# Substitutions in a Minibinder Against YafY

The target was YafY from Prolixibacteraceae, a predicted DNA-binding transcriptional regulator with HTH and WYL domains.

Target sequence: MSDRKTVLRYFHILNRLRKSPASFREIDAYLSMQSEWQDENFNVSKKQFARILKDISSIFELDIEYDASRNVYFIDEESESNIAQRRLEALDTFHALKVGEDTSKIIHFEQRHPQGSEYLMTLIQAIKKEVRVQFTYQKFWDNFFTSRTVEPYALKEFKNRWYLVAKDKKDDKIKTFGLDRLSNLILSDIKFAVPDTFSVDSYFQHCFGIITTEEDEPKDVVLSFPPYQGKYIKTMPLHESQEILIDNENEVRIRLKLFLSYDFLLEILSHGDNVKVISPLKLVEQIKAVYKNALKQYSYETSM

Starting binder: MEFLRQYLREKYGGRFSDEFYERTYDVFQRFEEQLDEIENSDDDDDDDRYERLREALYQFLENYERVMRSL

Predicted starting complex, target first:
């Protein structure tokens, strides 16, 4: 018997009894379930169980008692000293480490993490409390830093980056600020109210991602995919407005209603030649221009 | 040990530090080493193995308590 198995058996018995009083049969059933999940054998005879309860009580300084009228074992809560609580915490942490170690062997997490995520909890608090925030902000296209005072409305994740939707007190316009360009975030005590007319869902309704405009109307976009790529598009729609126009052995054709923004253009380009823009003409010409310029970079002559 | 670091950060909040993580990790690593030593020994006496397990567990619990008191 593995010595690790013995320690884990202590954990499982304690974990079951910490939830509620239990009979030996109920504990035995719980141990059977844990044995199956961990590919081990934690079960014990009733004679072994009595010894194990004495060991647990001694090691963790707990009183585990038996109520004959209910046929259950239970932890006497008045026996739970600070020492016992700390020992239970140690055991809980040992089990959590073992679970995490096993999980990391079969699950590979995304390793890229968005910059500025350290501000998320602070901004959530500011939104909930409806207080103004101040920060320094850098626009990527210039190296100019500006001080901003904003009334935070909402947070949105897009393409593994976080964005703050807030009213900028400079001009009282609602803007989107990338958290990866924030610094020196400070909450203030100055309260504000989110307008009753604001809804984050309505604000982004026709956005592919986070780029909004007050000056454009959303456009009807028609895209054609070969059947193989079309299967992916049907299972993960590009936008909530996606409507299937044609679905046959030659193509999957969809309609979208959204702003023709740079983040949407990048999405189309990510499909390469596995997408054809049918309409609108402005988008067709943008795609053609990008591919024409890209192709020039691969000229044999480098004729430029 | 990204999982352990995240677990401890959430459980202990603002008292968490890299030093606290390293000390806690060392406590668990020492315990794992003791379990390996007991399991790999040639001693087939179940009572002797059991007593060494009890001693390792007590030492683990004392070491854990010492780290937690330093928070």
């Amino acid at each position: 018997m593995s010595d690790r198995k013995t320690v884990l058996r202590y954990f499982h018995i304690l974990n079951r009894l910490r939830k509620s009083p239990a009979s030996f049969r109920e504990i035995d059933a719980y141990l059977s379930m844990q044995s199956e999940w961990q590919d081990e054998n934690f079960n014990v005879s009733k004679k072994q169980f009595a010894r194990i309860l004495k060991d647990i009580s001694s090691i963790f300084e707990l009183d585990i008692e038996y109520d004959a009228s209910r046929n259950v074992y239970f932890i006497d809560e008045e026996s739970e000293s600070n020492i016992a609580q700390r020992r239970l915490e140690a055991l809980d942490t040992f089990h959590a480490l073992k679970v995490g170690e096993d999980t990391s062997k079969i699950i590979h997490f995304e390793q890229r993490h968005p910059q500025g995520s350290e501000y998320l909890m602070t901004l959530i608090q500011a939104i909930k409390k409806e207080v103004r925030v101040q920060f320094t902000y850098q626009k990527f296209w210039d190296n100019f830093f500006t001080s901003r005072t904003v009334e935070p409305y909402a947070l949105k994740e897009f393409k593994n980056r976080w964005y703050l939707v807030a009213k900028d007190k400079k001009d009282d316009k609602i803007k989107t600020f990338g958290l990866d360009r924030l610094s020196n975030l400070i909450l203030s005590d100055i309260k504000f109210a989110v307008p009753d007319t604001f809804s984050v869902d309505s604000y982004f309704q026709h956005c592919f991602g986070i780029i909004t405009t007050e000056e454009d109307e959303p456009k009807d976009v028609v895209l054609s995919f070969p059947p193989y790529q079309g299967k992916y598009i049907k299972t993960m729609p590009l936008h909530e407005s996606q409507e299937i126009l044609i679905d046959n052995e030659n193509e999957v054709r969809i309609r979208l209603k959204l702003f023709l923004s740079y983040d949407f253009l990048l999405e189309i380009l990510s499909h390469g030649d596995n997408v054809k823009v049918i309409s609108p003409l402005k988008l067709v010409e943008q795609i053609k221009a990008v591919y024409k310029n890209a192709l020039k970079q691969y000229s044999y002559e480098t004729s430029m | 040990m990204e999982f352990l670091r995240q677990y401890l950060r959430e459980k202990y909040g603002g008292r968490f530090s890299d030093e606290f993580y390293e000390r806690t990790y060392d406590v668990f690593q020492r315990f794992e080493e003791q379990l390996d030593e007991i399991e790999n020994s040639d001693d087939d006496d179940d009572d002797d193995r059991y007593e060494r397990l009890r001693e390792a567990l007590y030492q683990f619990l004392e070491n854990y308590e010492r780290v937690m008191r330093s928070l």

Nothing was measured in a laboratory: structures and outcomes alike were computed predictions.

## L57I

L57, in binder helix 3, rested against target Y10 and I59. With isoleucine there, the predicted grip neither tightened nor loosened, and the starting design remained the current lead. I57 kept both partners and reached target V7, so one aliphatic side chain apparently served as well as the other.

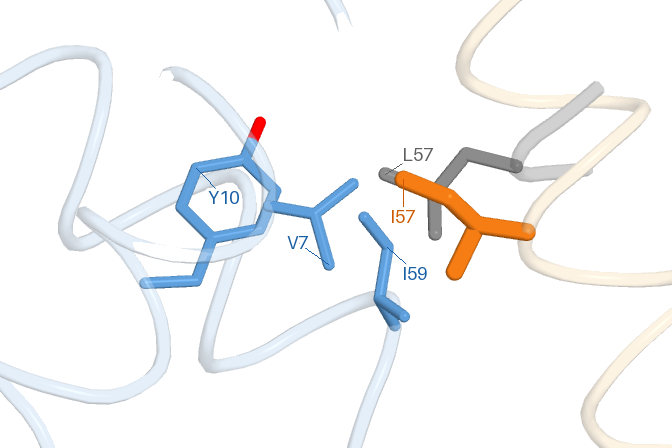
L57I beside target V7, Y10 and I59, with the old side chain gray, the new one orange and target residues blue. Each close-up shows one of several predicted models, with close polar atoms joined by dashes; the description keeps to bonds found in a majority of the models.

## F28Q, L35F, F60L and E65R

In binder helix 2, F28 covered target T93, F94 and L97, and L35 met target R4. In helix 3, F60 touched target A90, while E65 lay against target R86 and paired with R87. Following these substitutions, the binder was predicted to bind far less tightly. No reliable pose emerged. Burying a polar glutamine or placing arginine among arginines could have been costly, but neither was tested alone.

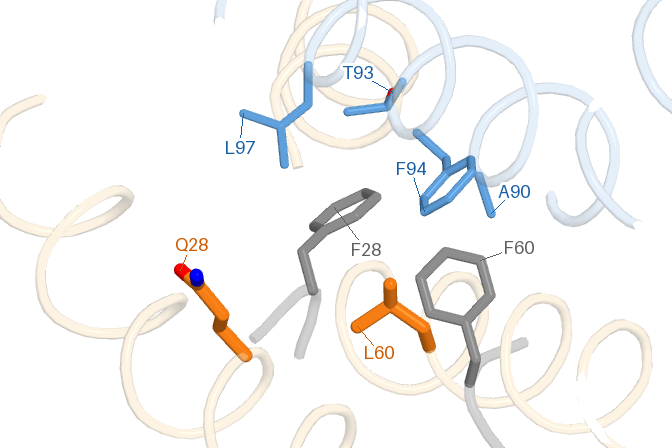
F28Q and F60L, laid onto the earlier pose, with target A90, T93, F94 and L97.

## F3N, Y12F, F31M and Y64W

In binder helix 1, F3 contacted target A96 and G100, and Y12 grazed target E89. Binder F31 met target V7 and F94, and binder Y64 met target E89 and A90. This mutant fell far short of the current lead in predicted binding and could not be placed confidently. Disrupted aromatic packing was a plausible cause, though no single substitution could be blamed.

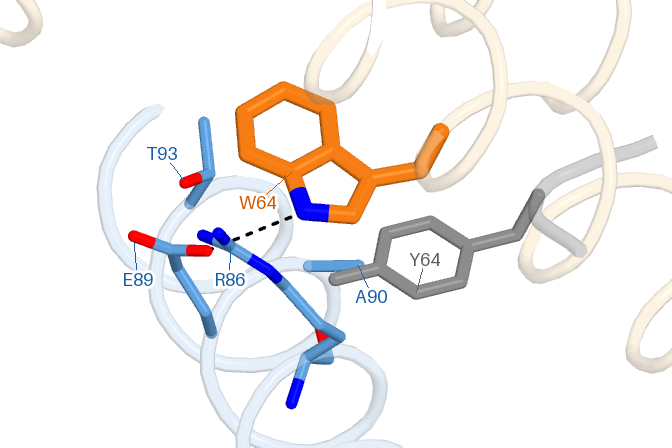
Y64W with target R86, E89, A90 and T93.

## L57E

Binder L57, against target Y10 and I59, was replaced by an acidic residue. The mutant behaved in the model as the current lead's equal. E57 only brushed target V7, Y10 and I59, while binder R54 gained packing against target D55 and I59, perhaps compensating.

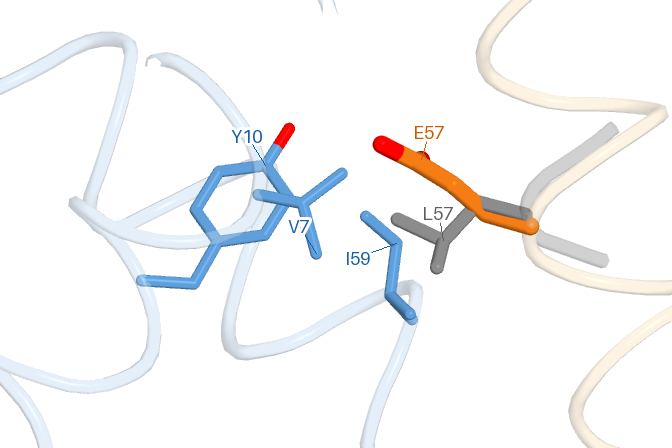
L57E with target V7, Y10 and I59.

## R69I

R69, near the end of binder helix 3, made only glancing contact with target R86. The mutant was no different from the current lead in predicted binding. I69 found no lasting partner, consistent with a peripheral position.

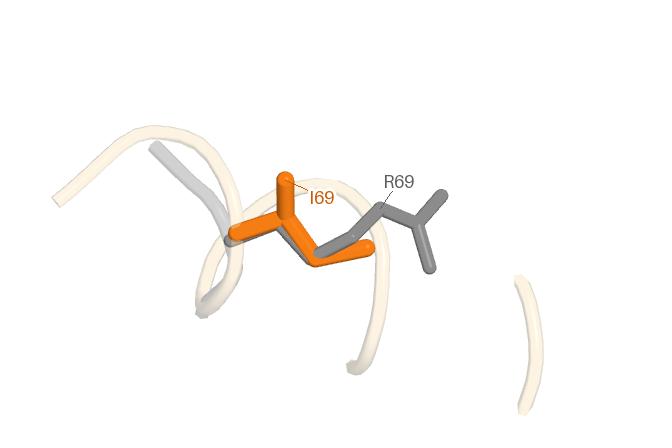
R69I, with the old binder laid onto the new pose and no target residue close enough to draw.

## L53F

L53, in binder helix 3, touched target T6. Phenylalanine here gave what was predicted to be a better binder, and this mutant became the current lead. F53 spanned target D3, T6, V7 and Y10, suggesting that the broad ring covered helical surface that leucine had left open.

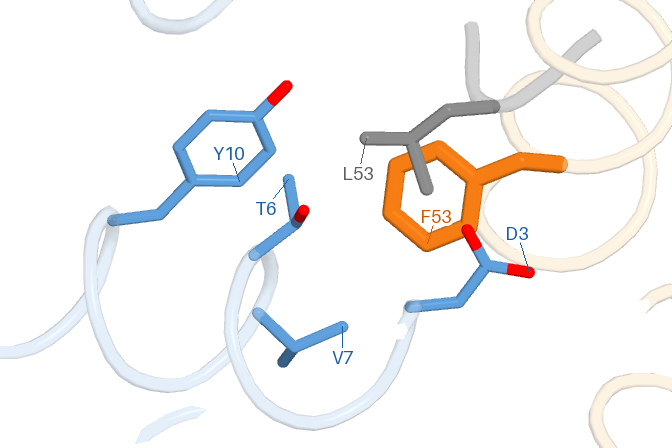
L53F with target D3, T6, V7 and Y10.

## F3Y, R49G, Y50E and Y64F

In the current lead, F3 touched target G100 and F109, R49 had no stable partner, Y50 hydrogen-bonded to target D55, and Y64 met target E89 and A90. The mutant's modelled grip was about unchanged, and it was not kept. Y3 added target V99, F64 kept its partners, and neither G49 nor E50 engaged the target. New polar contacts from binder K11 and Y12 may have offset the lost hydrogen bond and a lost salt bridge from binder E65 to target R87.

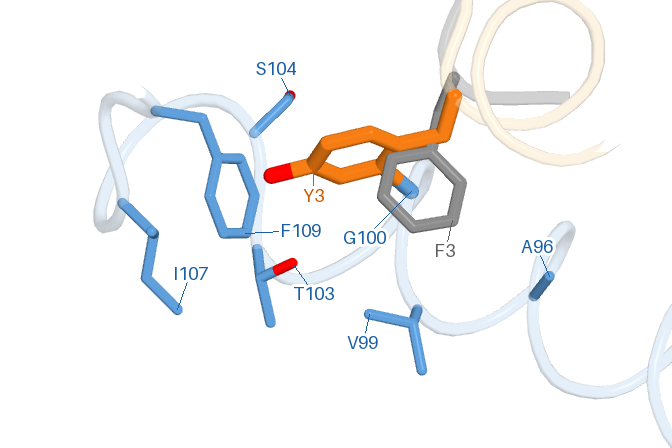
F3Y, with the old binder laid onto the new pose, among target residues including A96, V99, G100 and F109.

## F28L and F60Y

Binder F28 lay on target T93, F94 and L97, and binder F60 on target A90. Following both substitutions, the binder was predicted to bind far more tightly and became the current lead. L28 retained the same partners, while Y60 reached target F94 and hydrogen-bonded to the backbone of target A90. The hydroxyl may have anchored the ring while the smaller leucine made room, but their contributions were not separated.

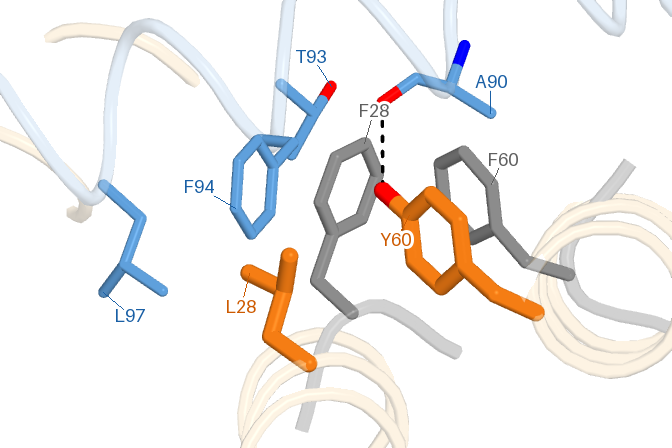
F28L and F60Y with target A90, T93, F94 and L97.

## G13H and L57Y

G13, in a binder loop, skimmed target E118, and binder L57 sat against target Y10 and I59. The pair greatly underperformed the current lead in prediction, leaving no dependable pose. Since position 57 had tolerated isoleucine and glutamate, tyrosine may have been too bulky. Alternatively, the loop may have needed glycine's flexibility.

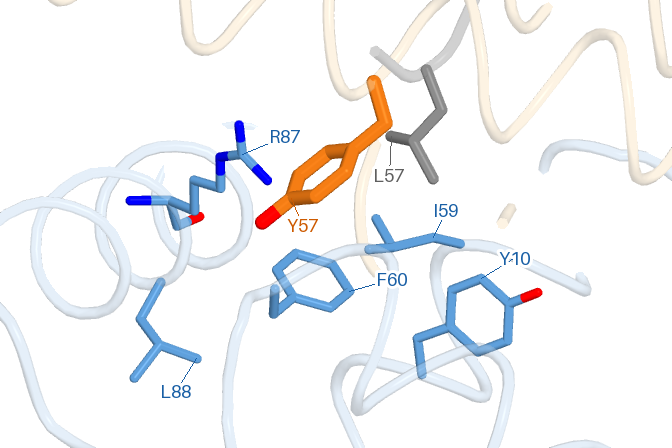
L57Y, laid onto the earlier pose, with target Y10, I59, F60, R87 and L88.

## L61F

L61, in binder helix 3, contacted target F60 and R87. The mutant behaved as a compromised binder in the model. F61 additionally reached target I59 and A90, but binder L4 lost target A96 and L97, and binder R9 lost target H113. The larger ring may have shifted this design at the expense of helix 1.

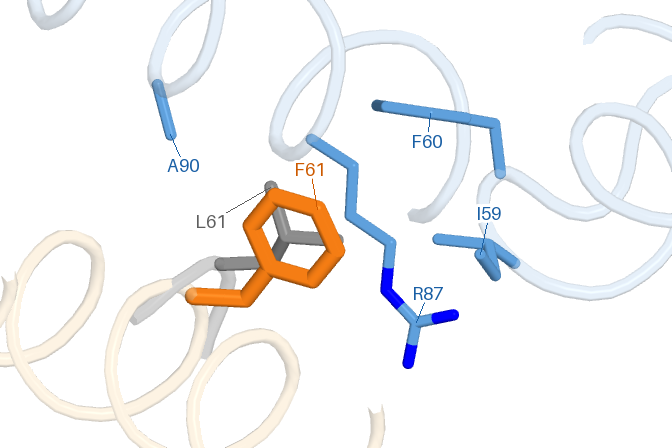
L61F with target I59, F60, R87 and A90.

## M1L

The binder's terminal M1 had no persistent contact with the target. The mutant was a far weaker predicted binder than the current lead. L1 also stayed clear, yet binder F3 lost target V99, and binder L4 lost target A96 and L97. Contacts at the substituted position did not explain the result.

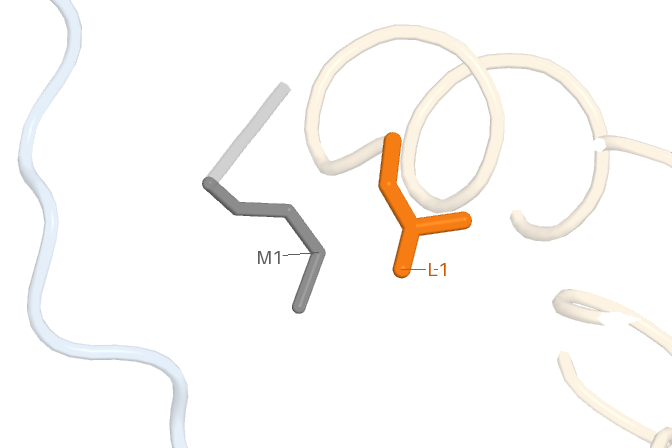
M1L, with the old binder laid onto the new pose and no target residue near enough to show.

## D44L, Y64F, E65S and M68I

D44, in a binder loop, had no steady partner. In helix 3, Y64 touched target E89, A90 and T93, hydrogen-bonding to the last; E65 formed a salt bridge with target R86; and M68 grazed target E89. The prediction pointed to a better binder, and all four substitutions entered the current lead. F64 kept the packing without the hydroxyl, S65 hydrogen-bonded to target R86, and L44 and I68 remained peripheral. Binder R54 gained target I59, but the contacts offered no clear explanation for the improvement.

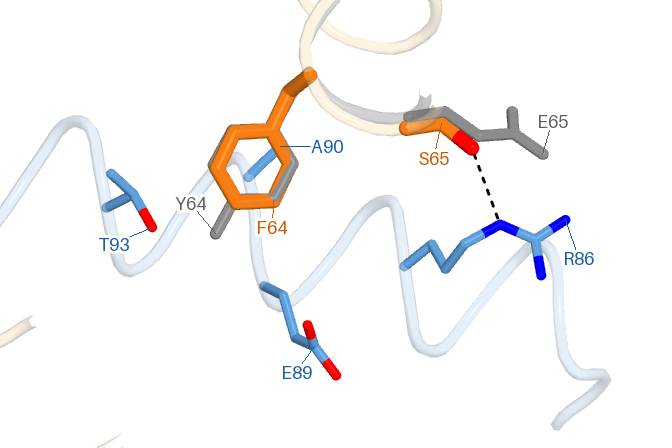
Y64F and E65S with target R86, E89, A90 and T93.

## Q6Y and E39D

Q6, in binder helix 1, touched target F109, and E39, in helix 2, hydrogen-bonded to the backbone of target M1. The predicted grip was neither tighter nor looser, so the current lead stood. Y6 kept the same partner. D39 paired with target R4 but approached target D3, so attraction and repulsion may have cancelled.

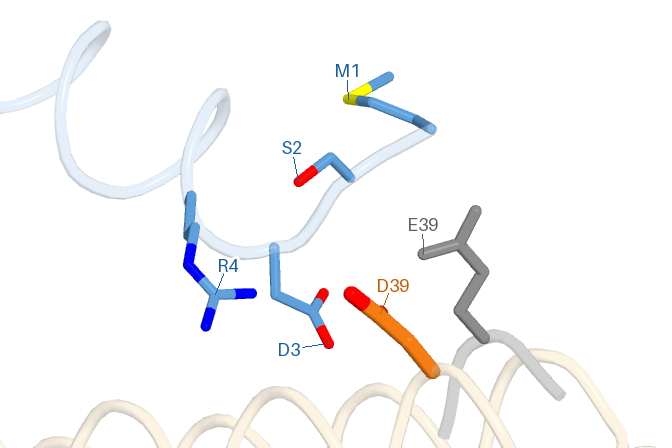
E39D with target M1, S2, D3 and R4.

## L4I, K11R, L35P and L61F

Binder L4, K11 and L35 touched target A96, E89 and R4, respectively, and binder L61 met target F60 and R87. After these substitutions, far weaker binding was expected. I4 added target L97, R11 paired with target D92, P35 moved to target D3, and F61 added target I59 and A90. Binder R54, however, lost its salt bridge to target D55. Proline plausibly distorted helix 2, although its effect was not isolated.

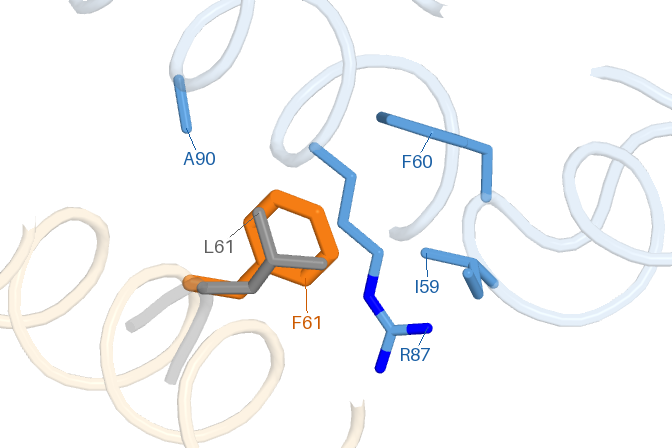
L61F with target I59, F60, R87 and A90.

## L61F and S70Q

Binder L61 lay against target F60 and R87, while S70, late in helix 3, had no stable partner. The mutant was indistinguishable from the current lead in predicted binding and was not kept. Q70 remained unengaged. F61 again added target I59 and A90, while binder F31, R54 and L57 each lost a contact, suggesting that the ring once more traded contacts elsewhere for local ones.

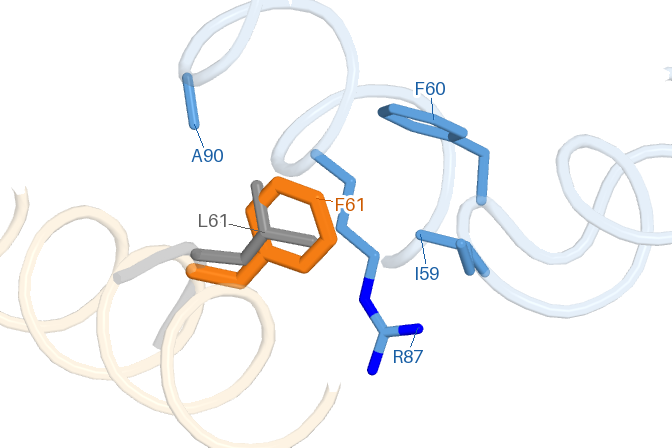
L61F beside target I59, F60, R87 and A90.

## The resulting design

The best design carried F28L, D44L, L53F, F60Y, Y64F, E65S and M68I, and was predicted to bind far better than the start, with a confidently modelled interface.

Final binder: MEFLRQYLREKYGGRFSDEFYERTYDVLQRFEEQLDEIENSDDLDDDDRYERFREALYQYLENFSRVIRSL

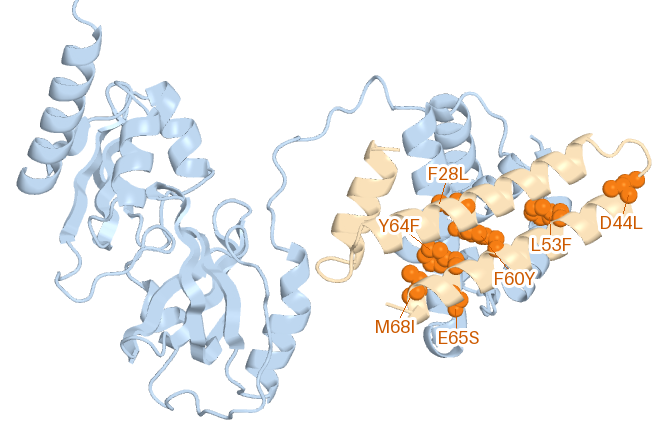
The whole final complex, with the target pale blue, the binder pale orange and side chains that differ from the start as orange spheres.

## What this target wants from a binder

The predictions favored hydrophobic cover of the target helix running from A90 to G100, supplied by binder F3, L4, Y7, L28, F31, Y60 and F64. The largest gain paired leucine at binder position 28 with a tyrosine at 60 that hydrogen-bonded to the target backbone. An aromatic ring at binder position 53, spanning target D3, T6, V7 and Y10, was the only substitution shown to help alone.

Around this core, the favored design kept acidic E32 and D36 beside target R4, Y50 and basic R54 beside target D55, and a small, polar S65 beside target R86.

Binder position 57 tolerated leucine, isoleucine or glutamate, and leucine was the safer choice at 61, where phenylalanine added contacts without improving predicted binding. The predictions argued against binder M1L and, less certainly because they came in combinations, against proline in helix 2, tyrosine at 57 and amide side chains at 3 or 28.